# A nanobody against elongation factor 1-gamma

A tryptophan in a loop of the target lay at the heart of this site, with a glutamate next door and a short strand nearby. The target was the C-terminal domain of human elongation factor 1-gamma, and the binder was a nanobody.

The target sequence: AKDPFAHLPKSTFVLDEFKRKYSNEDTLSVALPYFWEHFDKDGWSLWYSEYRFPEELTQTFMSCNLITGMFQRLDKLRKNAFASVILFGTNNSSSISGVWVFRGQELAFPLSPDWQVDYESYTWRKLDPGSEETQTLVREYFSWEGAFQHVGKAFNQGKIFK

The starting nanobody: EVQLVESGGGVVQPGGSLRLSCAASGFIVSKNAMYWYRQAAGIERELIASIYTLGTTEYVDSVKGRFTISRDNSENTMYLQMNSLRAEDTGLYYCAARVEIGNKDERMMYWGQGTLVTVSS

Modelled complex:
């Protein structure tokens, strides 16, 4: 289908407004407060992803290319998604994880043949927008500030899908 | 070019104090999250202190109350004041910064070369 989200009720959360604030304003003091004030938990969903094969992440430049390649293949999803994906660690001791925002309540990738590449190489866990865990994950992943205690490896490089 | 240069390491007796410095160039210290890590022999680097863009600080339990991270924007330098040092604090101390590259869509961690702290009786 050309627009797999056409059947969803209209949402009061305007992703492009969030993206504009994210790009042009301070993340912690402006963009994130805007995000939480306007986020529509019934029309959008939050997800935590982890790359399933960390043992294959032997060189950090190749791992960064993996993220970039995924984002490039998902160009048509940008209007209905936002994500922060981070490479942690060093050569031969790396991990990739991210926080994603999708239109609707289901994982977006299976909804279109245009988006099916690479997502099965990740695990996906739907997040509760009201939980302290989710608020910490969103703050850390969207601002790239924090200890990332759940990871256990040092931040290497982060990339935004928008 | 982003560079981080640590200094201030040395040999000190238990209970002593040291102040580490991290001189930064190529970015503004107050506009980026900055960190101190330490590495004991045979162990992966351990995050011990963080200072965030809004000035909030965080410490691991093992150094809380003994170490203080700070920054001086006029010198573009971050510091780690280490008091009541213990033998277990011996290691190579690295400063690190998460610095924006290009526009806001990418950020990389940059590291200094490390400064050695030895606590021995």
């Amino acid at each position: 289908a050309k627009d797999p989200f056409a059947h969803l009720p209209k949402s009061t959360f305007v992703l492009d407004e969030f993206k504009r604030k994210y790009s042009n304003e301070d993340t912690l003091s402006v963009a994130l407060p805007y995000f939480w004030e306007h986020f529509d938990k019934d029309g959008w969903s939050l997800w935590y992803s982890e790359y399933r094969f960390p043992e294959e992440l032997t060189q950090t430049f190749m791992s960064c290319n993996l993220i970039t390649g995924m984002f490039q293949r998902l160009d048509k999803l940008r209007k209905n998604a936002f994500a922060s994906v981070i490479l942690f660690g060093t050569n031969n001791s790396s991990s990739i994880s991210g926080v994603w925002v999708f239109r609707g309540q289901e994982l977006a990738f299976p909804l279109s043949p245009d988006w099916q590449v690479d997502y099965e190489s990740y695990t996906w866990r739907k997040l509760d927008p009201g939980s302290e865990e989710t608020q910490t994950l969103v703050r850390e992943y969207f601002s790239w500030e924090g200890a990332f205690q759940h990871v256990g490896k040092a931040f290497n490089q982060g990339k935004i899908f928008k | 070019e982003v560079q981080l240069v640590e200094s201030g390491g040395g040999v000190v007796q238990p209970g002593g104090s040291l102040r580490l410095s991290c001189a930064a160039s190529g970015f503004i210290v107050s506009k980026n999250a900055m960190y101190w890590y330490r590495q004991a022999a045979g162990i992966e680097r351990e995050l011990i202190a963080s200072i965030y863009t809004l000035g909030t600080t965080e410490y691991v339990d093992s150094v809380k109350g003994r170490f203080t991270i700070s920054r001086d924007n006029s010198e573009n330098t971050m510091y780690l004041q280490m008091n009541s040092l213990r033998a277990e604090d011996t290691g190579l101390y690295y400063c690190a910064a998460r610095v924006e590259i290009g526009n806001k869509d990418e950020r990389m961690m940059y590291w200094g070369q490390g400064t050695l702290v030895t606590v021995s009786s």

Every structure and change in binding here was computed; none was measured. Numbering runs sequentially along each chain, not by an antibody scheme.

At the start, the binder's third recognition loop, CDR3, leaned on target Trp144 and paired backbone to backbone with the target strand from Asn156 to Ile160. CDR2 met target Glu145. Each design below added replacements to the best design so far.

## CDR2 and CDR3

We begin with binder tyrosine 52 to arginine and aspartate 105 to valine. The tyrosine had covered target Glu145 and Gly146; the aspartate had bonded to target Ile160 through its backbone and salt-bridged Lys162. Once both were replaced, the predicted interaction was undermined. No reliable pose emerged, though losing the ring or the charge pair could have mattered.

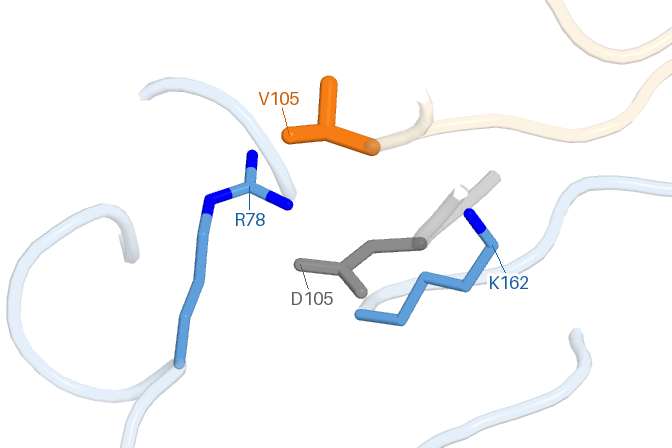
Aspartate 105 to valine near target Arg78 and Lys162, with the old binder laid onto the new pose (old side chain gray, new orange, target residues blue). Throughout, dashed lines are the polar contacts of just the one model drawn; a bond that most other predictions lack is treated as absent in the text.

Next came tyrosine 52 to glutamine with methionine 108 to valine. That methionine had only grazed target Phe155, Asn156 and Gln157. Seemingly, this design's modelled affinity was lower than that of the best design so far. Binder Val108 reached target Gln157, but Gln52 merely brushed the target, and binder Asp105 lost hold of target Ile160. Perhaps glutamine could not supply the ring's broad surface.

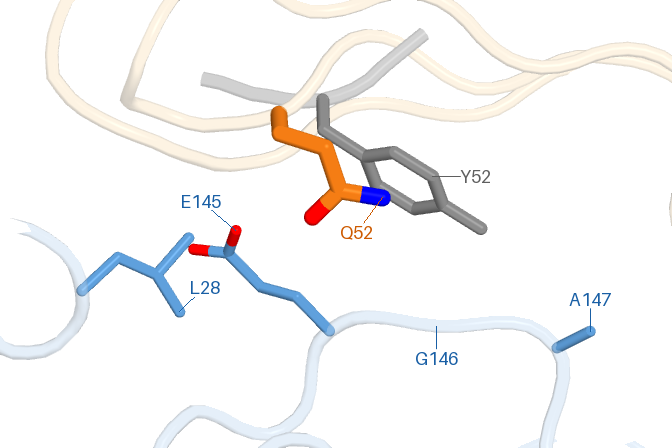
Tyrosine 52 to glutamine, beside target Leu28, Glu145, Gly146 and Ala147.

Now consider aspartate 105 to phenylalanine with methionine 109 to tyrosine. The methionine had rested on target Phe155 and Asn156, pairing with the latter's backbone. With these replacements, the binder was predicted to bind far less avidly. Its placement was uncertain; the missing charge and the added bulk were both suspects.

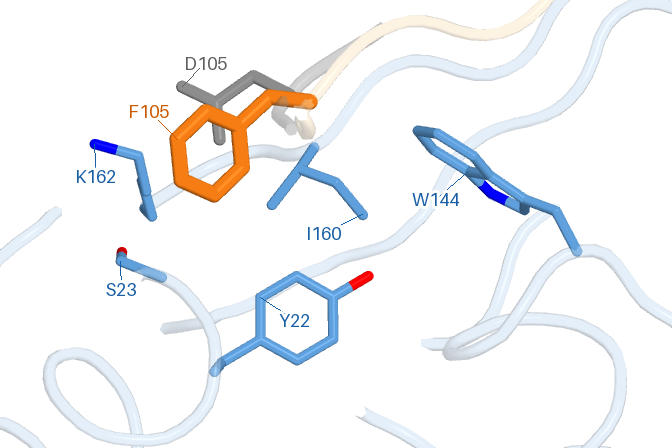
Aspartate 105 to phenylalanine, with target Tyr22, Trp144, Ile160 and Lys162.

Lysine 104 to phenylalanine came with arginine 107 to leucine. The lysine had hydrogen-bonded to the backbone of target Tyr22 and Glu25, while the arginine had lain against target Trp144 and paired with Gly158. This binder underperformed the best design so far in computed binding. It found no dependable pose, and these positions may have been too exposed for greasy side chains.

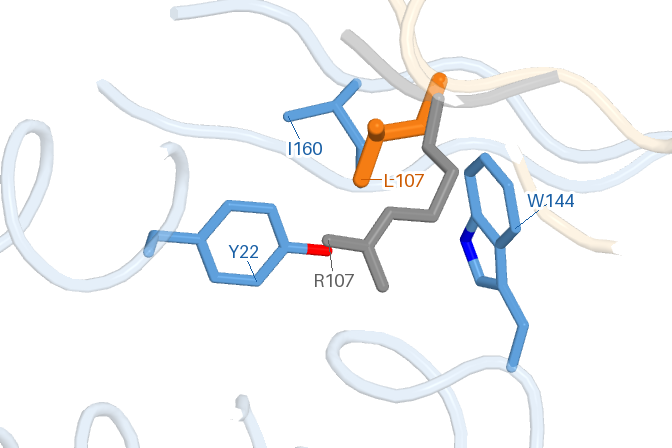
Arginine 107 to leucine near target Tyr22, Trp144 and Ile160, with the old binder laid onto the new pose.

Then came threonine 53 to tyrosine with methionine 108 to glutamine. The threonine had held target Glu145 through both backbone and side chain. Predicted affinity decreased relative to the best design so far. The pose was unresolved, but a large ring could hardly have put its hydroxyl where threonine did.

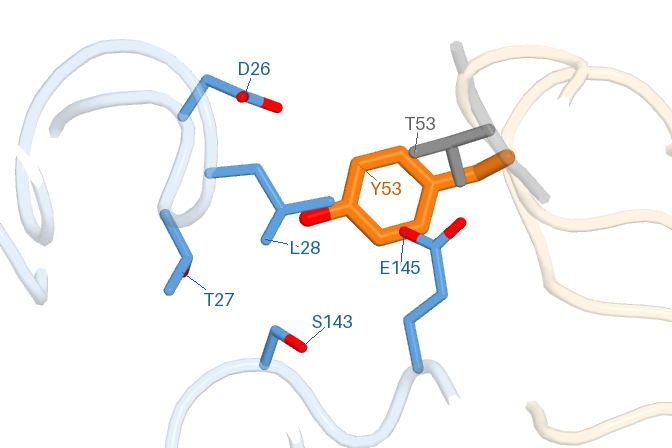
Threonine 53 to tyrosine, with target Asp26, Leu28 and Glu145.

Another design joined arginine 98 to isoleucine with methionine 109 to histidine. Both old residues had touched target Phe155, and the arginine had also contacted target Trp144 and bonded to its backbone. Once these replacements were made, the modelled interaction weakened. Both newcomers kept the packing, and His109 added a bond to the backbone of target Phe155. However, binder Thr53 lost its backbone bond to target Glu145, and binder Leu54 left target Leu28, so CDR2 may have paid the price.

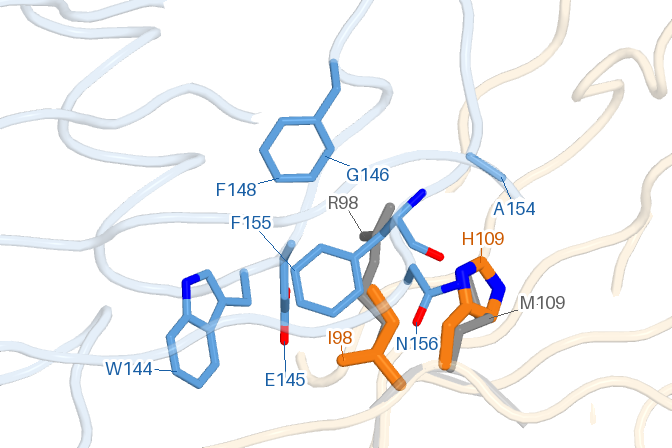
Arginine 98 to isoleucine and methionine 109 to histidine, around target Trp144, Phe155 and Asn156.

Leucine 54 to phenylalanine was paired with methionine 108 to leucine. Binder Leu54 had nestled against target Leu28. The computed affinity was, it seemed, far lower. With no trustworthy pose, contacts could not explain the drop.

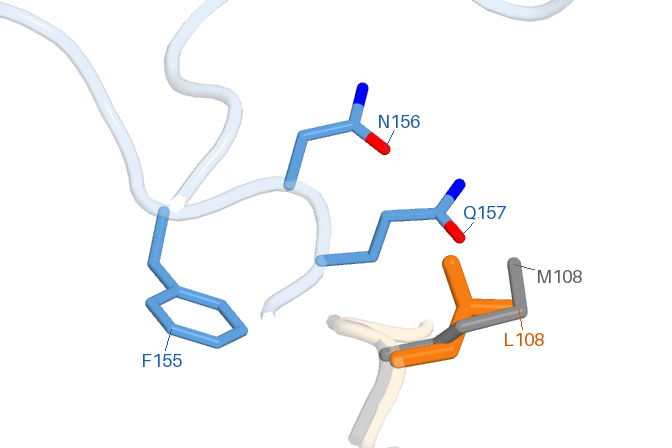
Methionine 108 to leucine, beside target Phe155, Asn156 and Gln157.

## CDR3 along the target strand

Still on the starting sequence, take glycine 102 to aspartate with arginine 107 to lysine. The glycine had no lasting contact; the arginine had flanked target Trp144. With this pair, the binder was expected to bind more avidly, and it became the best design so far. Lys107 kept the contacts with target Trp144 and Gly158, and binder Ile101 now met target Gln157. Replacing a flexible glycine may have steadied the loop, though this design could not separate the two replacements.

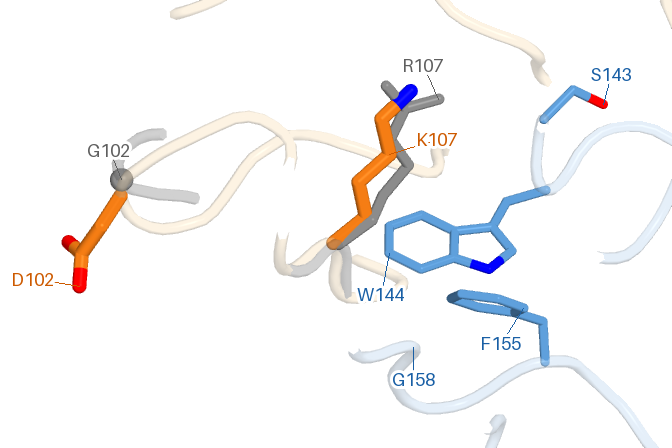
Arginine 107 to lysine and glycine 102 to aspartate, with target Trp144, Phe155 and Gly158.

On that new base came aspartate 105 to methionine with methionine 108 to leucine. The aspartate had engaged target Ile160 and Lys162, while the methionine had skimmed the strand. This binder fell far short of the best design so far in predicted binding. No clear pose formed, and again the missing salt bridge was a plausible cause.

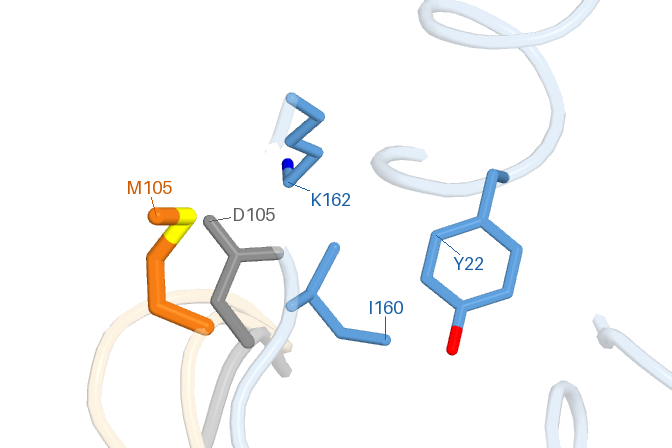
Aspartate 105 to methionine, with target Tyr22, Ile160 and Lys162.

Glutamate 106 to isoleucine was combined with methionine 109 to tyrosine. The glutamate had salt-bridged target Lys159, and the methionine had covered target Phe155. Modelled affinity decreased sharply. The binder could not be placed reliably; a lost charge pair, crowding by tyrosine, or both might have been responsible.

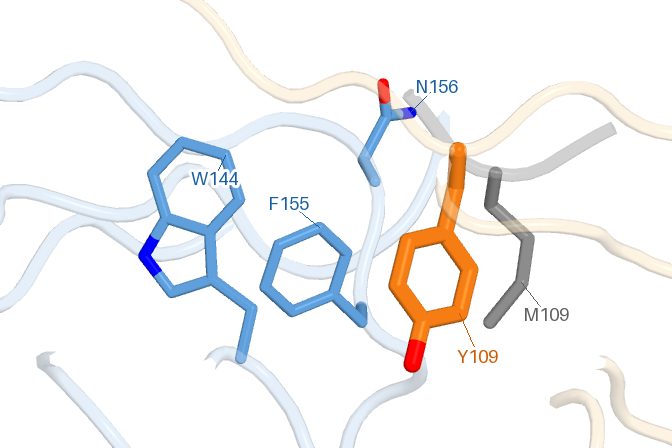
Methionine 109 to tyrosine, near target Trp144, Phe155 and Asn156.

Isoleucine 101 to threonine, alone, altered the residue lying on target Gln157. Once it was made, the predicted interaction was slightly undermined. Thr101 kept no steady contact, suggesting that the larger, nonpolar side chain had contributed modestly.

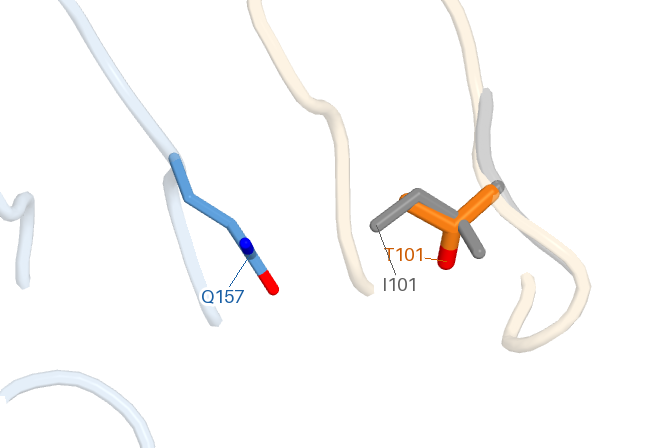
Isoleucine 101 to threonine, with target Gln157.

Lysine 104 to proline removed a side chain that had bonded to target Thr27 and the backbone of Tyr22 and Glu25. Seemingly, computed affinity was slightly higher, and the proline was carried forward. It had no persistent contact with the target. Proline restricts the backbone, so a stiffer loop may have outweighed hydrogen bonds for which water competes.

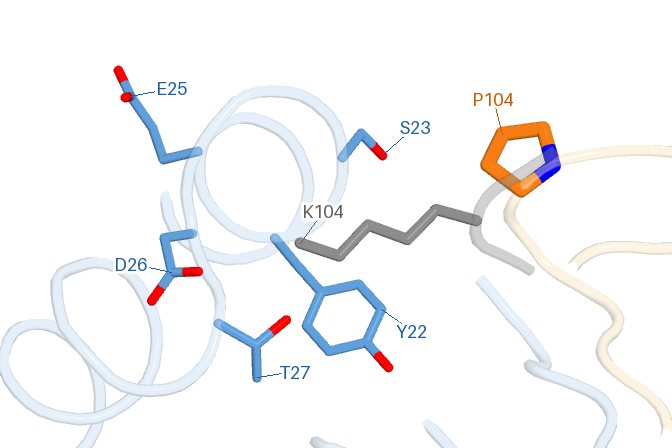
Lysine 104 to proline, near target Tyr22, Glu25 and Thr27.

## Around target Trp144 and Glu145

In CDR1, tyrosine 35 to histidine changed a residue in only glancing contact with target Trp144, Glu145 and Gly146. With it, the binder was predicted to bind less avidly. His35 gained a hydrogen bond to target Glu145, but binder Thr53 lost its side-chain bond there, and binder Tyr37 and Tyr52 each lost packing. The new bond apparently disturbed a better arrangement.

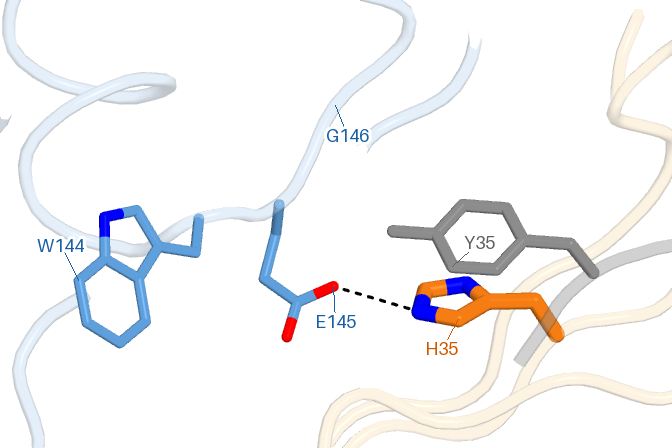
Tyrosine 35 to histidine, beside target Trp144, Glu145 and Gly146.

Threonine 53 to serine trimmed a methyl group from a residue holding target Glu145. This binder roughly matched the best design so far in modelled binding, and was not kept. Serine preserved the hydrogen bonds without the packing, suggesting that the hydroxyl mattered more than the methyl.

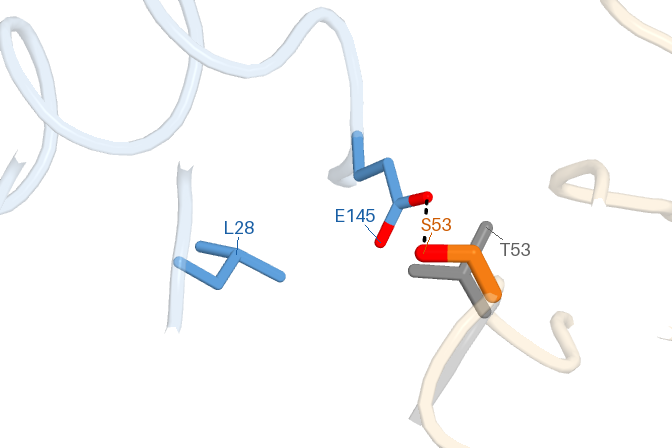
Threonine 53 to serine, with target Leu28 and Glu145.

Threonine 53 to serine returned with glutamate 100 to proline, at a position lacking steady target contact. Predicted affinity decreased. Ser53 still bonded to target Glu145, but binder Met109 lost its packing against target Asn156. Since serine alone had been neutral, the proline probably bent CDR3 unfavorably.

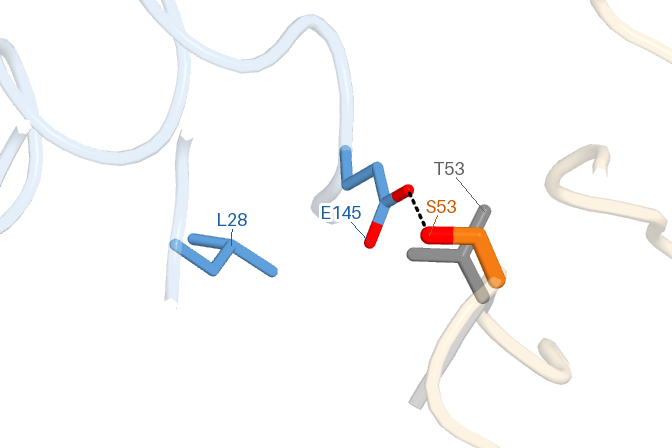
Threonine 53 to serine in the design with Pro100, near target Leu28 and Glu145.

Lysine 107 to arginine restored the original residue beside target Trp144 and Gly158. Once it was made, the computed interaction was essentially preserved, and lysine stayed. Arginine made the same contacts, so either long, basic side chain seemed to serve. That pointed to binder Asp102 as the likelier source of the earlier gain.

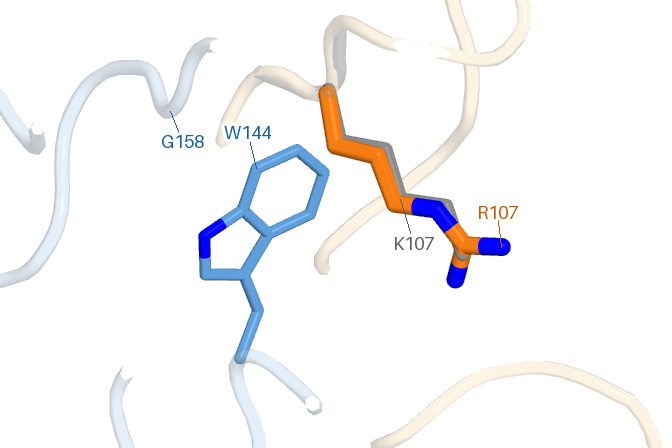
Lysine 107 to arginine, with target Trp144 and Gly158.

Threonine 53 to serine was also tried with asparagine 103 to serine. The asparagine had no stable partner on the target. Predicted affinity about matched that of the best design so far, which stood. Ser53 again held target Glu145, while Ser103 stayed unengaged, probably explaining its lack of effect.

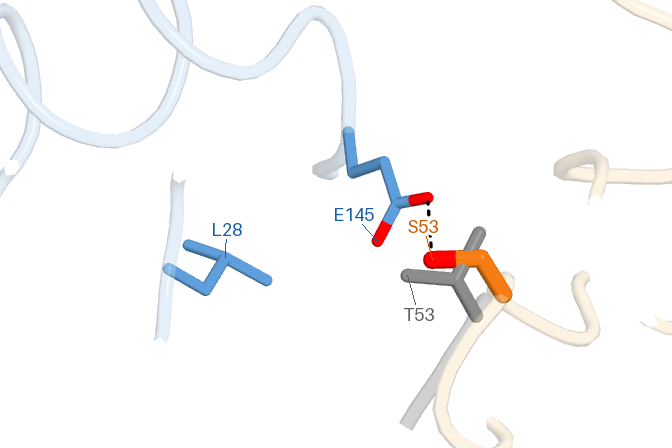
Threonine 53 to serine in the design with Ser103, near target Leu28 and Glu145.

Arginine 98 to isoleucine then came with asparagine 103 to serine. Recall that the arginine had lain across target Trp144 and Phe155, bonding to the tryptophan's backbone. With this pair, the binder was predicted to bind far more avidly, and both were kept. Ile98 retained the packing, Ser103 made no steady contact, and binder Tyr35 gained a bond to the backbone of target Gly146. Isoleucine may have covered the aromatic patch without the cost of burying a charge. Yet it was never tested alone and had fared worse alongside His109, so any benefit seemed to depend on context.

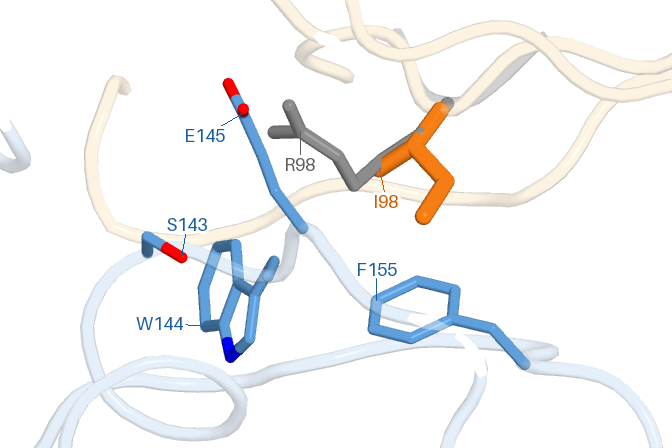
Arginine 98 to isoleucine, with target Ser143, Trp144, Glu145 and Phe155.

## The whole interface

That design was the best overall, predicted to bind far better than the start, with a confidently modelled interface. It carried Ile98, Asp102, Ser103, Pro104 and Lys107, all in CDR3.

Its sequence: EVQLVESGGGVVQPGGSLRLSCAASGFIVSKNAMYWYRQAAGIERELIASIYTLGTTEYVDSVKGRFTISRDNSENTMYLQMNSLRAEDTGLYYCAAIVEIDSPDEKMMYWGQGTLVTVSS

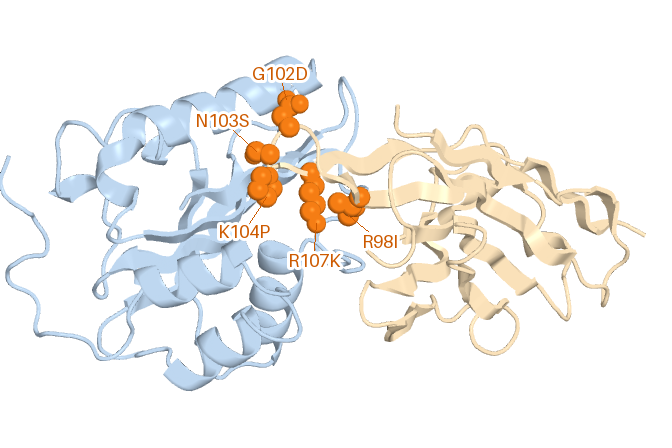
The whole final complex, with the target pale blue, the binder pale orange and side chains differing from the start as orange spheres.

So what did this target want? The predictions favored a CDR3 whose backbone paired with target Asn156, Gly158 and Ile160, with acidic Asp105 and Glu106 facing target Lys162 and Lys159. Over target Trp144 and Phe155, they favored nonpolar Ile98 and Met109, plus lysine or arginine at binder position 107. At target Glu145, they favored a small hydroxyl residue at binder position 53, supported by Tyr35 and Tyr52. Binder Leu54 and Ile101 added nonpolar contacts, as did framework Tyr37, Leu47 and Trp111.

The predictions disfavored designs that removed either of those acids or put rings at binder positions 53, 54 or 109, although these replacements always came paired with others. They also disfavored histidine at 35, despite its new hydrogen bond. And they favored proline slightly at 104 but apparently not at 100, suggesting that loop shape mattered even where a residue made no steady contact with the target.